# Side-chain requirements of a minibinder for a Caenorhabditis SCP domain-containing protein

A site that mixes hydrophobic and charged groups poses a chemical problem: a binder must shield the former from water without leaving the latter short of partners. The site studied here, on an SCP domain-containing protein from Caenorhabditis, combined a helix rich in aromatic and charged residues with strands bearing aliphatic and polar side chains.

The target sequence was: MKPLLLVFLFVFSAVSADELDKFNNLRRGFAKSNAMPDMWELTSSKELLDIASHIECPTKPGANWRFFYLNGGKNARDYDNFLIEWFKKFEKTNASVVTAQVKEWEKGTAYFLEYVNPIQTKLACVDKQCTIESTDLNIKINYRRMCLFGPNNYLGMTMPIDEKSGKVPGSKCGPNGKNNDGLCVPK

The starting minibinder, of 90 residues, was: MKRTKKEIIKRIQLELAEFLHELFGDDDDDDDYFERLFRDEDFDLEEFFDLEISDEALEALDERLDEDPEDLIFKLFEFLKDGFFFLFDQ

Here is the predicted structure of the unmutated complex.
């Protein structure tokens, strides 16, 4: 009888310091550009990492987390600013449609809005093959990484996003928070 | 008119480029990166986004471009935009 090779494939895909900094730099920039007073800094989460490691793709938001996927294609680039600017332009042109569309997205992933969701304070990412299909277009896209955001399972931003709200980034961090250059951090 | 797979993909890429041009125009030169990318003769949409598209699906998309290009390109961009989130540490 052949010996059974018991290989436990541990996906050790904790968020790197560089990756965490990229998420937080985007969140800071988004808060400053959109006058958001309550954007929290993300920190890595062992609890979310454990959850992410057991999730099957595709998934839906959990009780204490939301998610999105990262593409594994070639020519890796940081395009976060492009997609945010596209969304803001689309939102201004199609406000009522966008409001309804964001509510539908909230039932699954809200895409780029996930990582600018101000109420999240925790992040975990895992390498995971996730194939997503559009049945209308009959196209599949292959993602290679999944990130979870917690502890909230909803979007805590007002739509449409109002750049001219007059609010000061990092000015409304609650009783247990303080401003760190436009992001809320624990006191 | 009968198009090859490569011609259909190039047609889609050019429509996406035009869509992005209409959204951003000349107001922000940095935002025309994807327009230039989609117009590049060596660009491969399937490889860039790690897509799987059958020949039958491409032919159906080509027919939809003839019928209602604005609707198709909007839906296609909506589906593809998540693919712009690449691995940060590459």
């Amino acid at each position: 009888m052949k010996p059974l090779l018991l290989v436990f494939l541990f996906v050790f895909s904790a968020v790197s310091a560089d990756e965490l900094d990229k998420f937080n730099n985007l969140r800071r920039g988004f808060a400053k550009s959109n006058a958001m007073p309550d954007m929290w800094e993300l920190t890595s989460s062992k609890e979310l990492l454990d959850i992410a490691s057991h999730i099957e793709c595709p998934t839906k938001p959990g009780a204490n987390w939301r998610f999105f996927y990262l593409n594994g294609g070639k020519n890796a680039r940081d395009y976060d600013n492009f997609l945010i600017e596209w969304f803001k332009k689309f939102e201004k042109t199609n406000a009522s449609v966008v409001t309804a569309q964001v509510k539908e997205w909230e039932k699954g992933t809200a895409y780029f809005l996930e990582y600018v969701n101000p109420i999240q304070t925790k992040l975990a990412c895992v390498d995971k093959q996730c194939t997503i299909e559009s049945t209308d277009l009959n196209i599949k896209i292959n993602y290679r990484r999944m990130c979870l955001f917690g502890p909230n399972n909803y979007l805590g931003m007002t739509m449409p996003i109002d750049e001219k709200s007059g609010k000061v980034p990092g000015s409304k961090c609650g009783p247990n928070g303080k401003n760190n250059d436009g992001l809320c951090v624990p006191k | 008119m009968k198009r090859t797979k490569k011609e259909i993909i190039k047609r889609i890429q050019l429509e996406l480029a035009e869509f992005l041009h209409e959204l951003f125009g000349d107001d922000d030169d940095d935002d025309d990166y994807f327009e230039r990318l989609f117009r590049d003769e060596d660009f491969d949409l399937e490889e860039f986004f790690d897509l799987e598209i059958s020949d039958e699906a491409l032919e159906a998309l080509d027919e939809r471009l003839d019928e209602d290009p604005e609707d198709l390109i909007f839906k296609l961009f909506e589906f593809l935009k998540d693919g712009f989130f690449f691995l940060f540490d590459q």

None of these binders was made or assayed, and all structures and outcomes were computed. Each design was built from, and compared with, the best one so far, termed the incumbent.

## 1. F24Y, E52D and F74W

Together, F24Y, E52D and F74W left predicted binding about the same, and the starting design remained the incumbent. Binder Tyr24 still lay against target Trp86, and binder position 74 had no persistent target contact with either ring. The shorter Asp52 kept the binder's hydrogen bonds to target Lys140 and Asn142 but no longer packed against the lysine. Binder Leu87 also lost its contacts, without evident net cost.

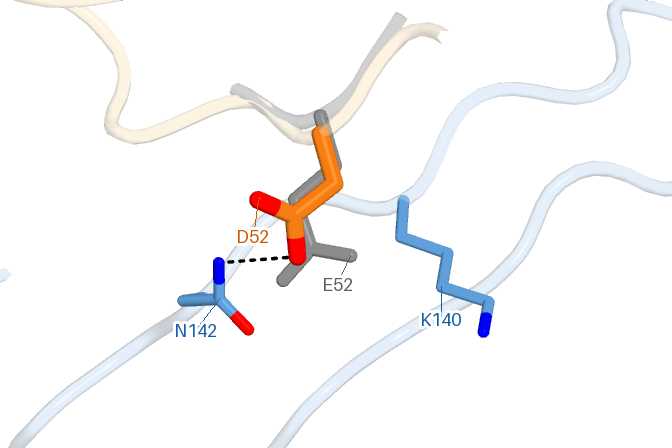
E52D is shown with target Lys140 and Asn142, with the old side chain gray, the new one orange and target residues blue. In every panel, a dashed line is a polar contact in that particular model; some don't hold up in repeat predictions, and the text doesn't count them.

## 2. F49L

F49L made no appreciable difference to predicted affinity and was not kept. The smaller leucine preserved the backbone hydrogen bond to target Asn71 but lost contact with target Ile141. In this pose, the ring's packing seemed dispensable.

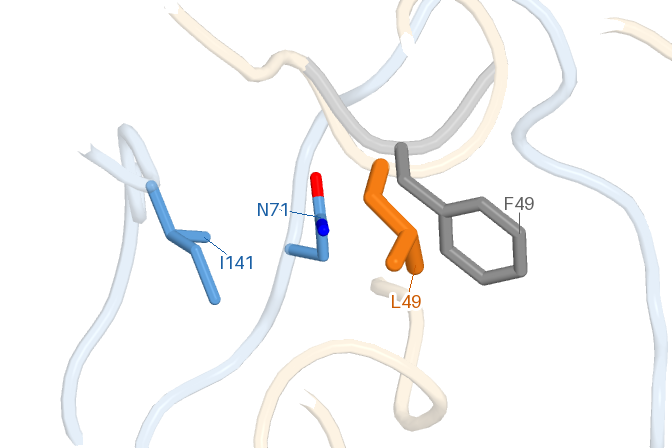
F49L is shown with target Asn71 and Ile141.

## 3. L87N

The L87N design was about as likely to bind, by the model, as the incumbent, which stayed. Binder Leu87 had rested against target Leu70 and Arg145 and paired its backbone with target Asn71, whereas asparagine only grazed the surface. New contacts may have compensated, including a hydrogen bond from the backbone of binder Gly83 to target Asn71.

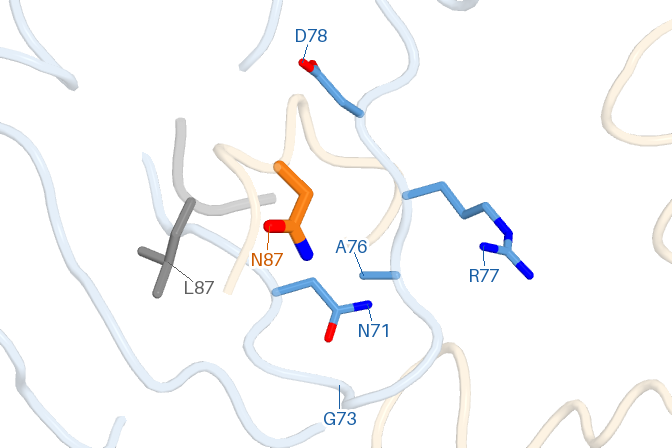
L87N is shown near target Asn71, Gly73, Ala76 and Arg77, with the old binder superimposed on the new pose.

## 4. F34I, L51V and L61I

The combination of F34I, L51V and L61I was predicted to impair binding and was discarded. The pose shifted, moving binder residue 34 from target Tyr79 to Phe82, Glu85 and Trp86. Binder Val51 lost target Ile139, which binder Ile61 now scarcely reached. Poorer coverage of that hydrophobic strand residue may explain the result, although no mutation was examined alone.

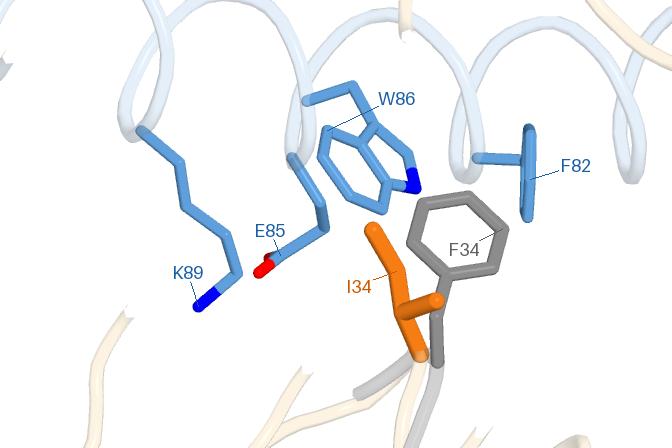
F34I is shown near target Phe82, Glu85, Trp86 and Lys89, with the old binder superimposed on the new pose.

## 5. L87I

With L87I, predicted affinity rose, and this design became the incumbent. Isoleucine kept the backbone pairing with target Asn71 and the packing against target Leu70 and Arg145, and it also pressed against target Asn71 and Arg144. Its β-branched side chain favors an extended backbone, which may have suited that pairing. Elsewhere, binder Phe24 reached target Lys89, and binder Phe84 met target Phe82.

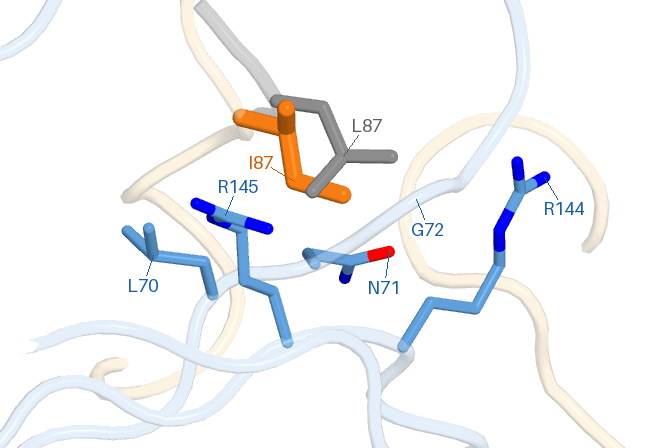
L87I is shown with target Leu70, Asn71, Arg144 and Arg145.

## 6. D26E

D26E was expected neither to help nor to hurt, and it was not adopted. The mutation lengthened a binder loop side chain while conserving its charge, and neither version made lasting contact with the target.

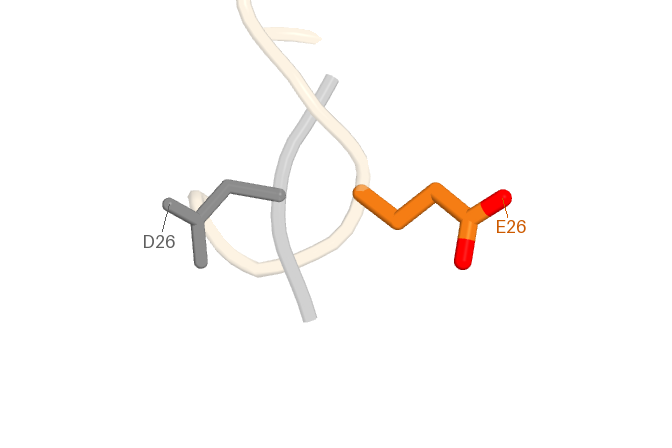
D26E is shown with the old binder superimposed on the new pose and no target residue close enough to draw.

## 7. K81M

K81M produced a better predicted binder and was carried forward. Binder Lys81 had leaned on target Tyr111. Methionine instead packed against target Phe82 and Trp86, while its backbone hydrogen-bonded to Tyr111. A flexible, uncharged side chain plausibly suited this aromatic surface, where burying a lysine would be costly.

The pose also shifted. Binder Tyr33 gained target Phe82 and Glu85, while binder Gly83 and Phe85 gave up their hydrogen bonds to target Asn71, so the benefit may have come partly from the wider rearrangement.

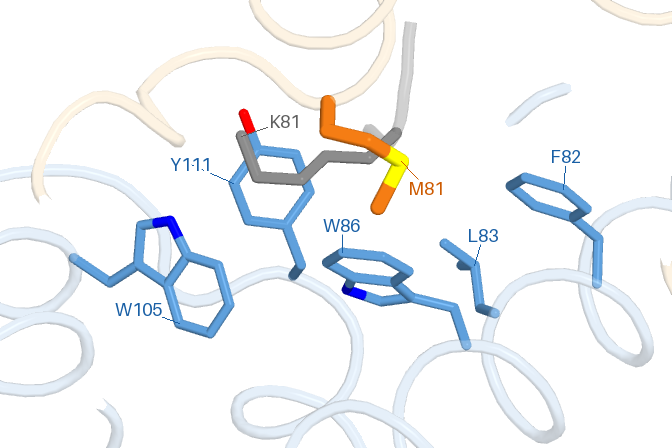
K81M is shown with target Phe82, Leu83, Trp86, Trp105 and Tyr111.

## 8. F48N

Predicted affinity fell with F48N, leaving the incumbent in place. Binder Phe48 had covered target Asp78, Tyr79 and Phe82 and made a backbone hydrogen bond to target Asn71. Asparagine replaced these interactions with a hydrogen bond to target Asn75, apparently too little to repay the lost aromatic packing.

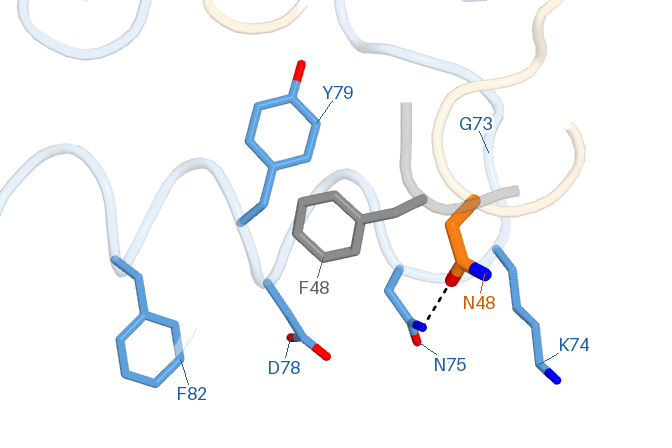
F48N is shown with target Asn75, Asp78, Tyr79 and Phe82.

## 9. D26E, F48N and F77L

Introduced together, D26E, F48N and F77L were predicted to improve binding, and all three passed into the new incumbent. Binder Asn48 now lay against target Lys74 and Asp78 and hydrogen-bonded to the latter. Binder Leu77 touched target Phe82, whereas the phenylalanine had touched target Trp86. Binder Glu26 stayed off the interface, but its neighbor Asp28 gained a salt bridge with target Lys89.

Alone, F48N had been expected to hurt, and D26E had been neutral in an earlier background. Repacking around binder Leu77 may have made the asparagine acceptable, but F77L was never isolated, so the gain belonged to the combination.

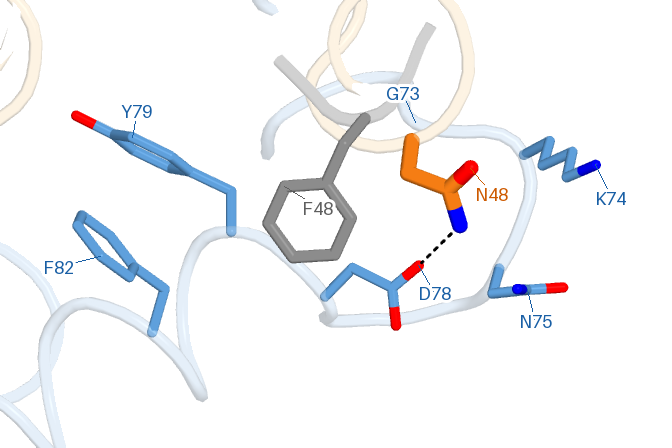
F48N is shown with target Lys74, Asp78, Tyr79 and Phe82.

## 10. F84M

F84M gave a poorer predicted binder and was rejected. Binder Phe84 had nestled against target Phe87, Gln101 and Trp105. In a shifted pose, methionine kept target Phe87 but exchanged the others for target Trp86 and Phe112. A flat, rigid ring probably fitted the original patch better than a flexible chain.

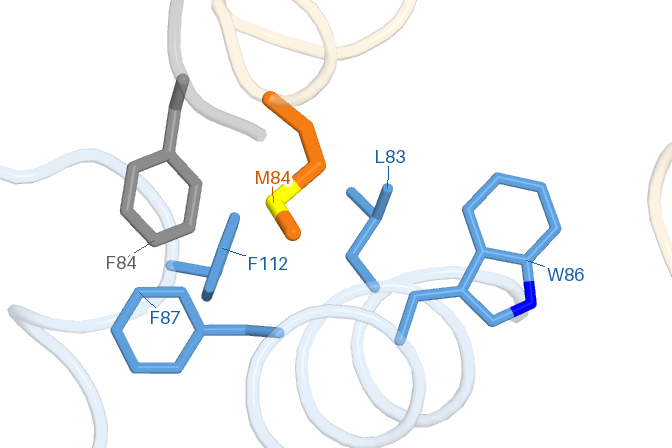
F84M is shown near target Leu83, Trp86, Phe87 and Phe112, with the old binder superimposed on the new pose.

## 11. D31E

Predicted affinity held steady with D31E, and the incumbent was retained. Both acidic side chains only brushed target Lys89, so the extra length brought no firm interaction.

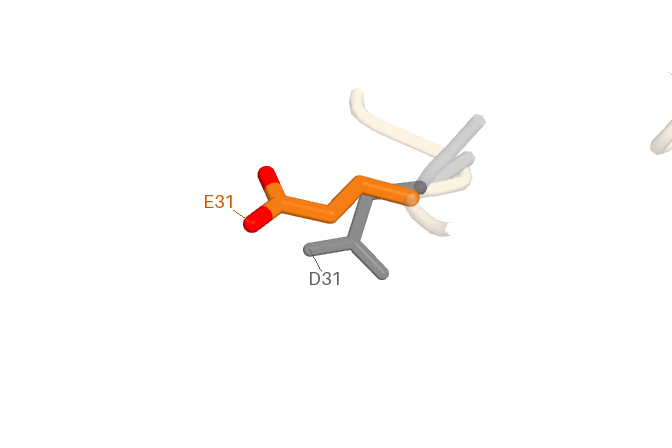
D31E is shown with no target residue close enough to draw.

## 12. D50I

D50I was predicted to impair binding severely and was dropped. Binder Asp50 had formed a salt bridge with target Arg144 and side-chain hydrogen bonds to target Asn142 and the backbone of target Gly72. Isoleucine packed in the same place and kept the binder's backbone bonds to Asn142, but could reproduce none of the carboxylate's interactions. Hydrophobic contact seemed a poor substitute among these polar groups.

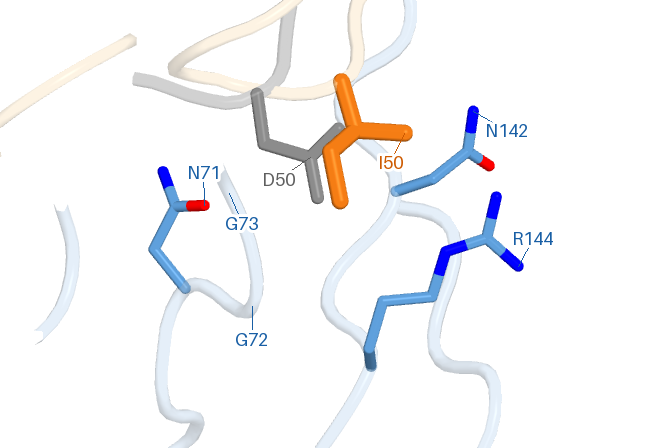
D50I is shown with target Gly72, Gly73, Asn142 and Arg144.

## 13. E52D, L80I and F84S

The design carrying E52D, L80I and F84S was far less likely to bind, by the model, and was set aside. The pose shifted, and binder Ser84 lost target Phe87 and Gln101 and hardly reached target Trp105. Binder Asp52 kept its hydrogen bonds to target Lys140 and Asn142 but lost its packing, while binder Ile80 retained the backbone bond to target Tyr79. Removal of the ring was a plausible cause, given F84M, although the three effects could not be separated.

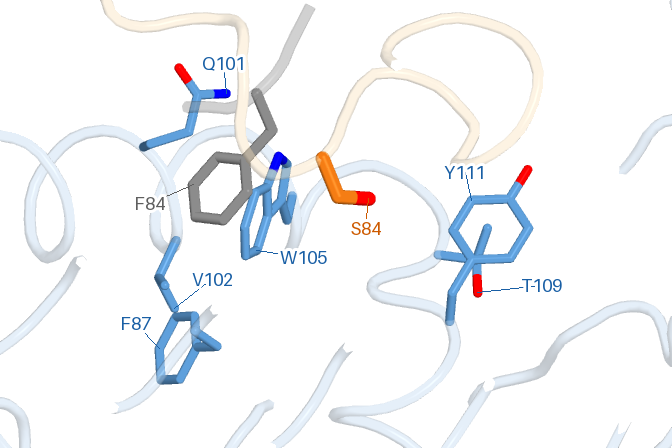
F84S is shown with target Phe87, Gln101, Trp105 and Tyr111.

## 14. F49Y

With F49Y, predicted affinity fell sharply, and the incumbent stood. Binder Phe49 by now lay against target Asp78, Tyr79 and Phe82, the surface once covered by binder Phe48. Tyrosine lost this packing and kept only the backbone hydrogen bond to target Asn71. The added hydroxyl may have lacked either room or a polar partner.

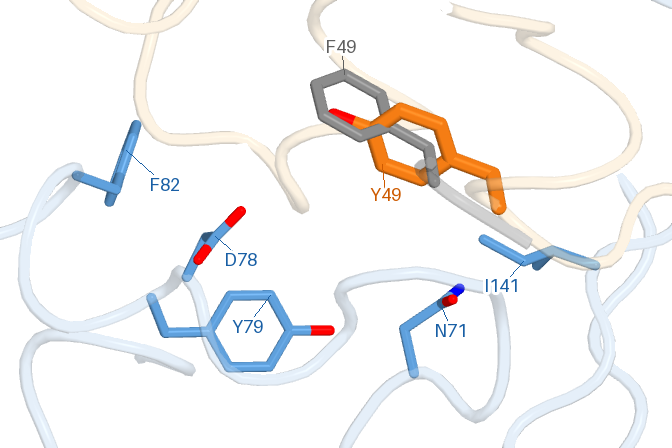
F49Y is shown with target Asn71, Asp78, Tyr79 and Phe82.

## 15. N48L, R64K and M81L

N48L, R64K and M81L were jointly expected to hurt and were not retained. Binder Leu48 packed against target Asp78, Tyr79 and Phe82 but gave up the hydrogen bond to Asp78. Binder Lys64 lost the salt bridge and hydrogen bond that arginine had made with target Asp136, perhaps for want of reach. Binder Leu81 kept target Phe82 and Trp86 while trading target Leu83 for Tyr111. Any of these changes could have contributed.

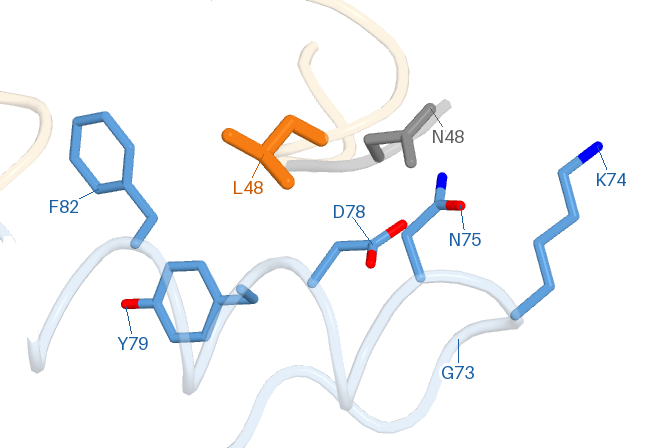
N48L is shown with target Lys74, Asp78, Tyr79 and Phe82.

## 16. F49W

F49W yielded a much poorer predicted binder and was discarded. Tryptophan kept the backbone bond to target Asn71 and contact with target Tyr79, but lost target Asp78 and Phe82. Together with F49Y, this suggested little room for anything larger than phenylalanine. The smaller leucine had been tolerated, though only examined in the earlier pose.

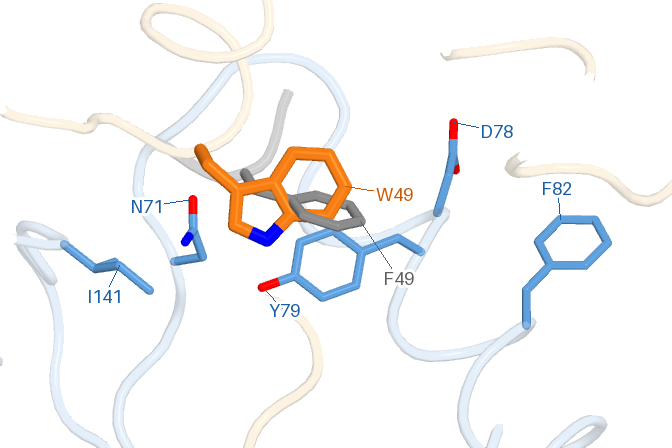
F49W is shown with target Asn71, Asp78, Tyr79 and Phe82.

## 17. E47D

E47D left predicted binding essentially unchanged and did not displace the incumbent. Aspartate preserved the backbone pairing with target Lys74 but lost the salt bridge to it, and the bridge between binder Asp28 and target Lys89 also disappeared. These charge pairs therefore appeared to contribute little.

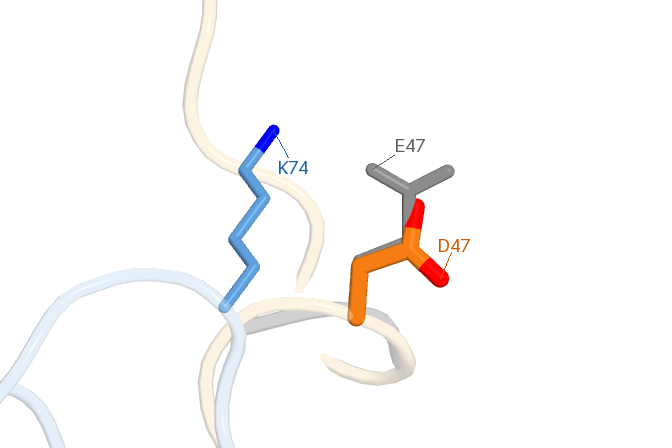
E47D is shown with target Lys74.

## The resulting design and the demands of the site

Design 9 was the best overall and a far better predicted binder than the starting sequence. It carried D26E, F48N, F77L, K81M and L87I.

Its sequence was: MKRTKKEIIKRIQLELAEFLHELFGEDDDDDDYFERLFRDEDFDLEENFDLEISDEALEALDERLDEDPEDLIFKLLEFLMDGFFFIFDQ

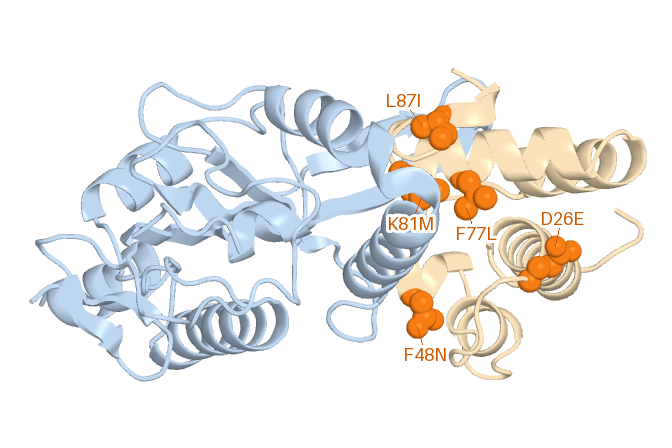
The final complex is shown with the target pale blue, the binder pale orange and side chains that differ from the start as orange spheres.

The predictions favored hydrophobic coverage of the target's aromatic helix. Binder Met81 lay against target Phe82, Leu83 and Trp86, supported along that helix by binder Phe24, Tyr33, Phe34 and Leu77. Phenylalanine was preferred at binder position 49, against target Tyr79 and Phe82, and at binder position 84, against target Phe87 and Trp105. Isoleucine was favored at binder position 87, although it was selected in an earlier pose and ended beside target Phe90, Asn94 and Val97. Binder Asn48 was favored only in combination with D26E and F77L.

Along the target's strands, the predictions favored aspartate at binder position 50, engaging target Gly72, Asn142 and Arg144. The backbones of binder Asp50 and Glu52 paired with target Asn142 and Lys140, respectively. Binder Leu51, Leu61 and Phe79 covered target Ile139, and binder Arg64 held target Asp136, although their individual contributions were not isolated.

By the model, the binder changes to avoid were a larger or hydroxylated ring at position 49, a hydrophobic replacement for Asp50, a return to lysine at 81 and loss of the ring at 84. Exchanging one acid for the other at positions 26, 31 or 47 was predicted to matter little.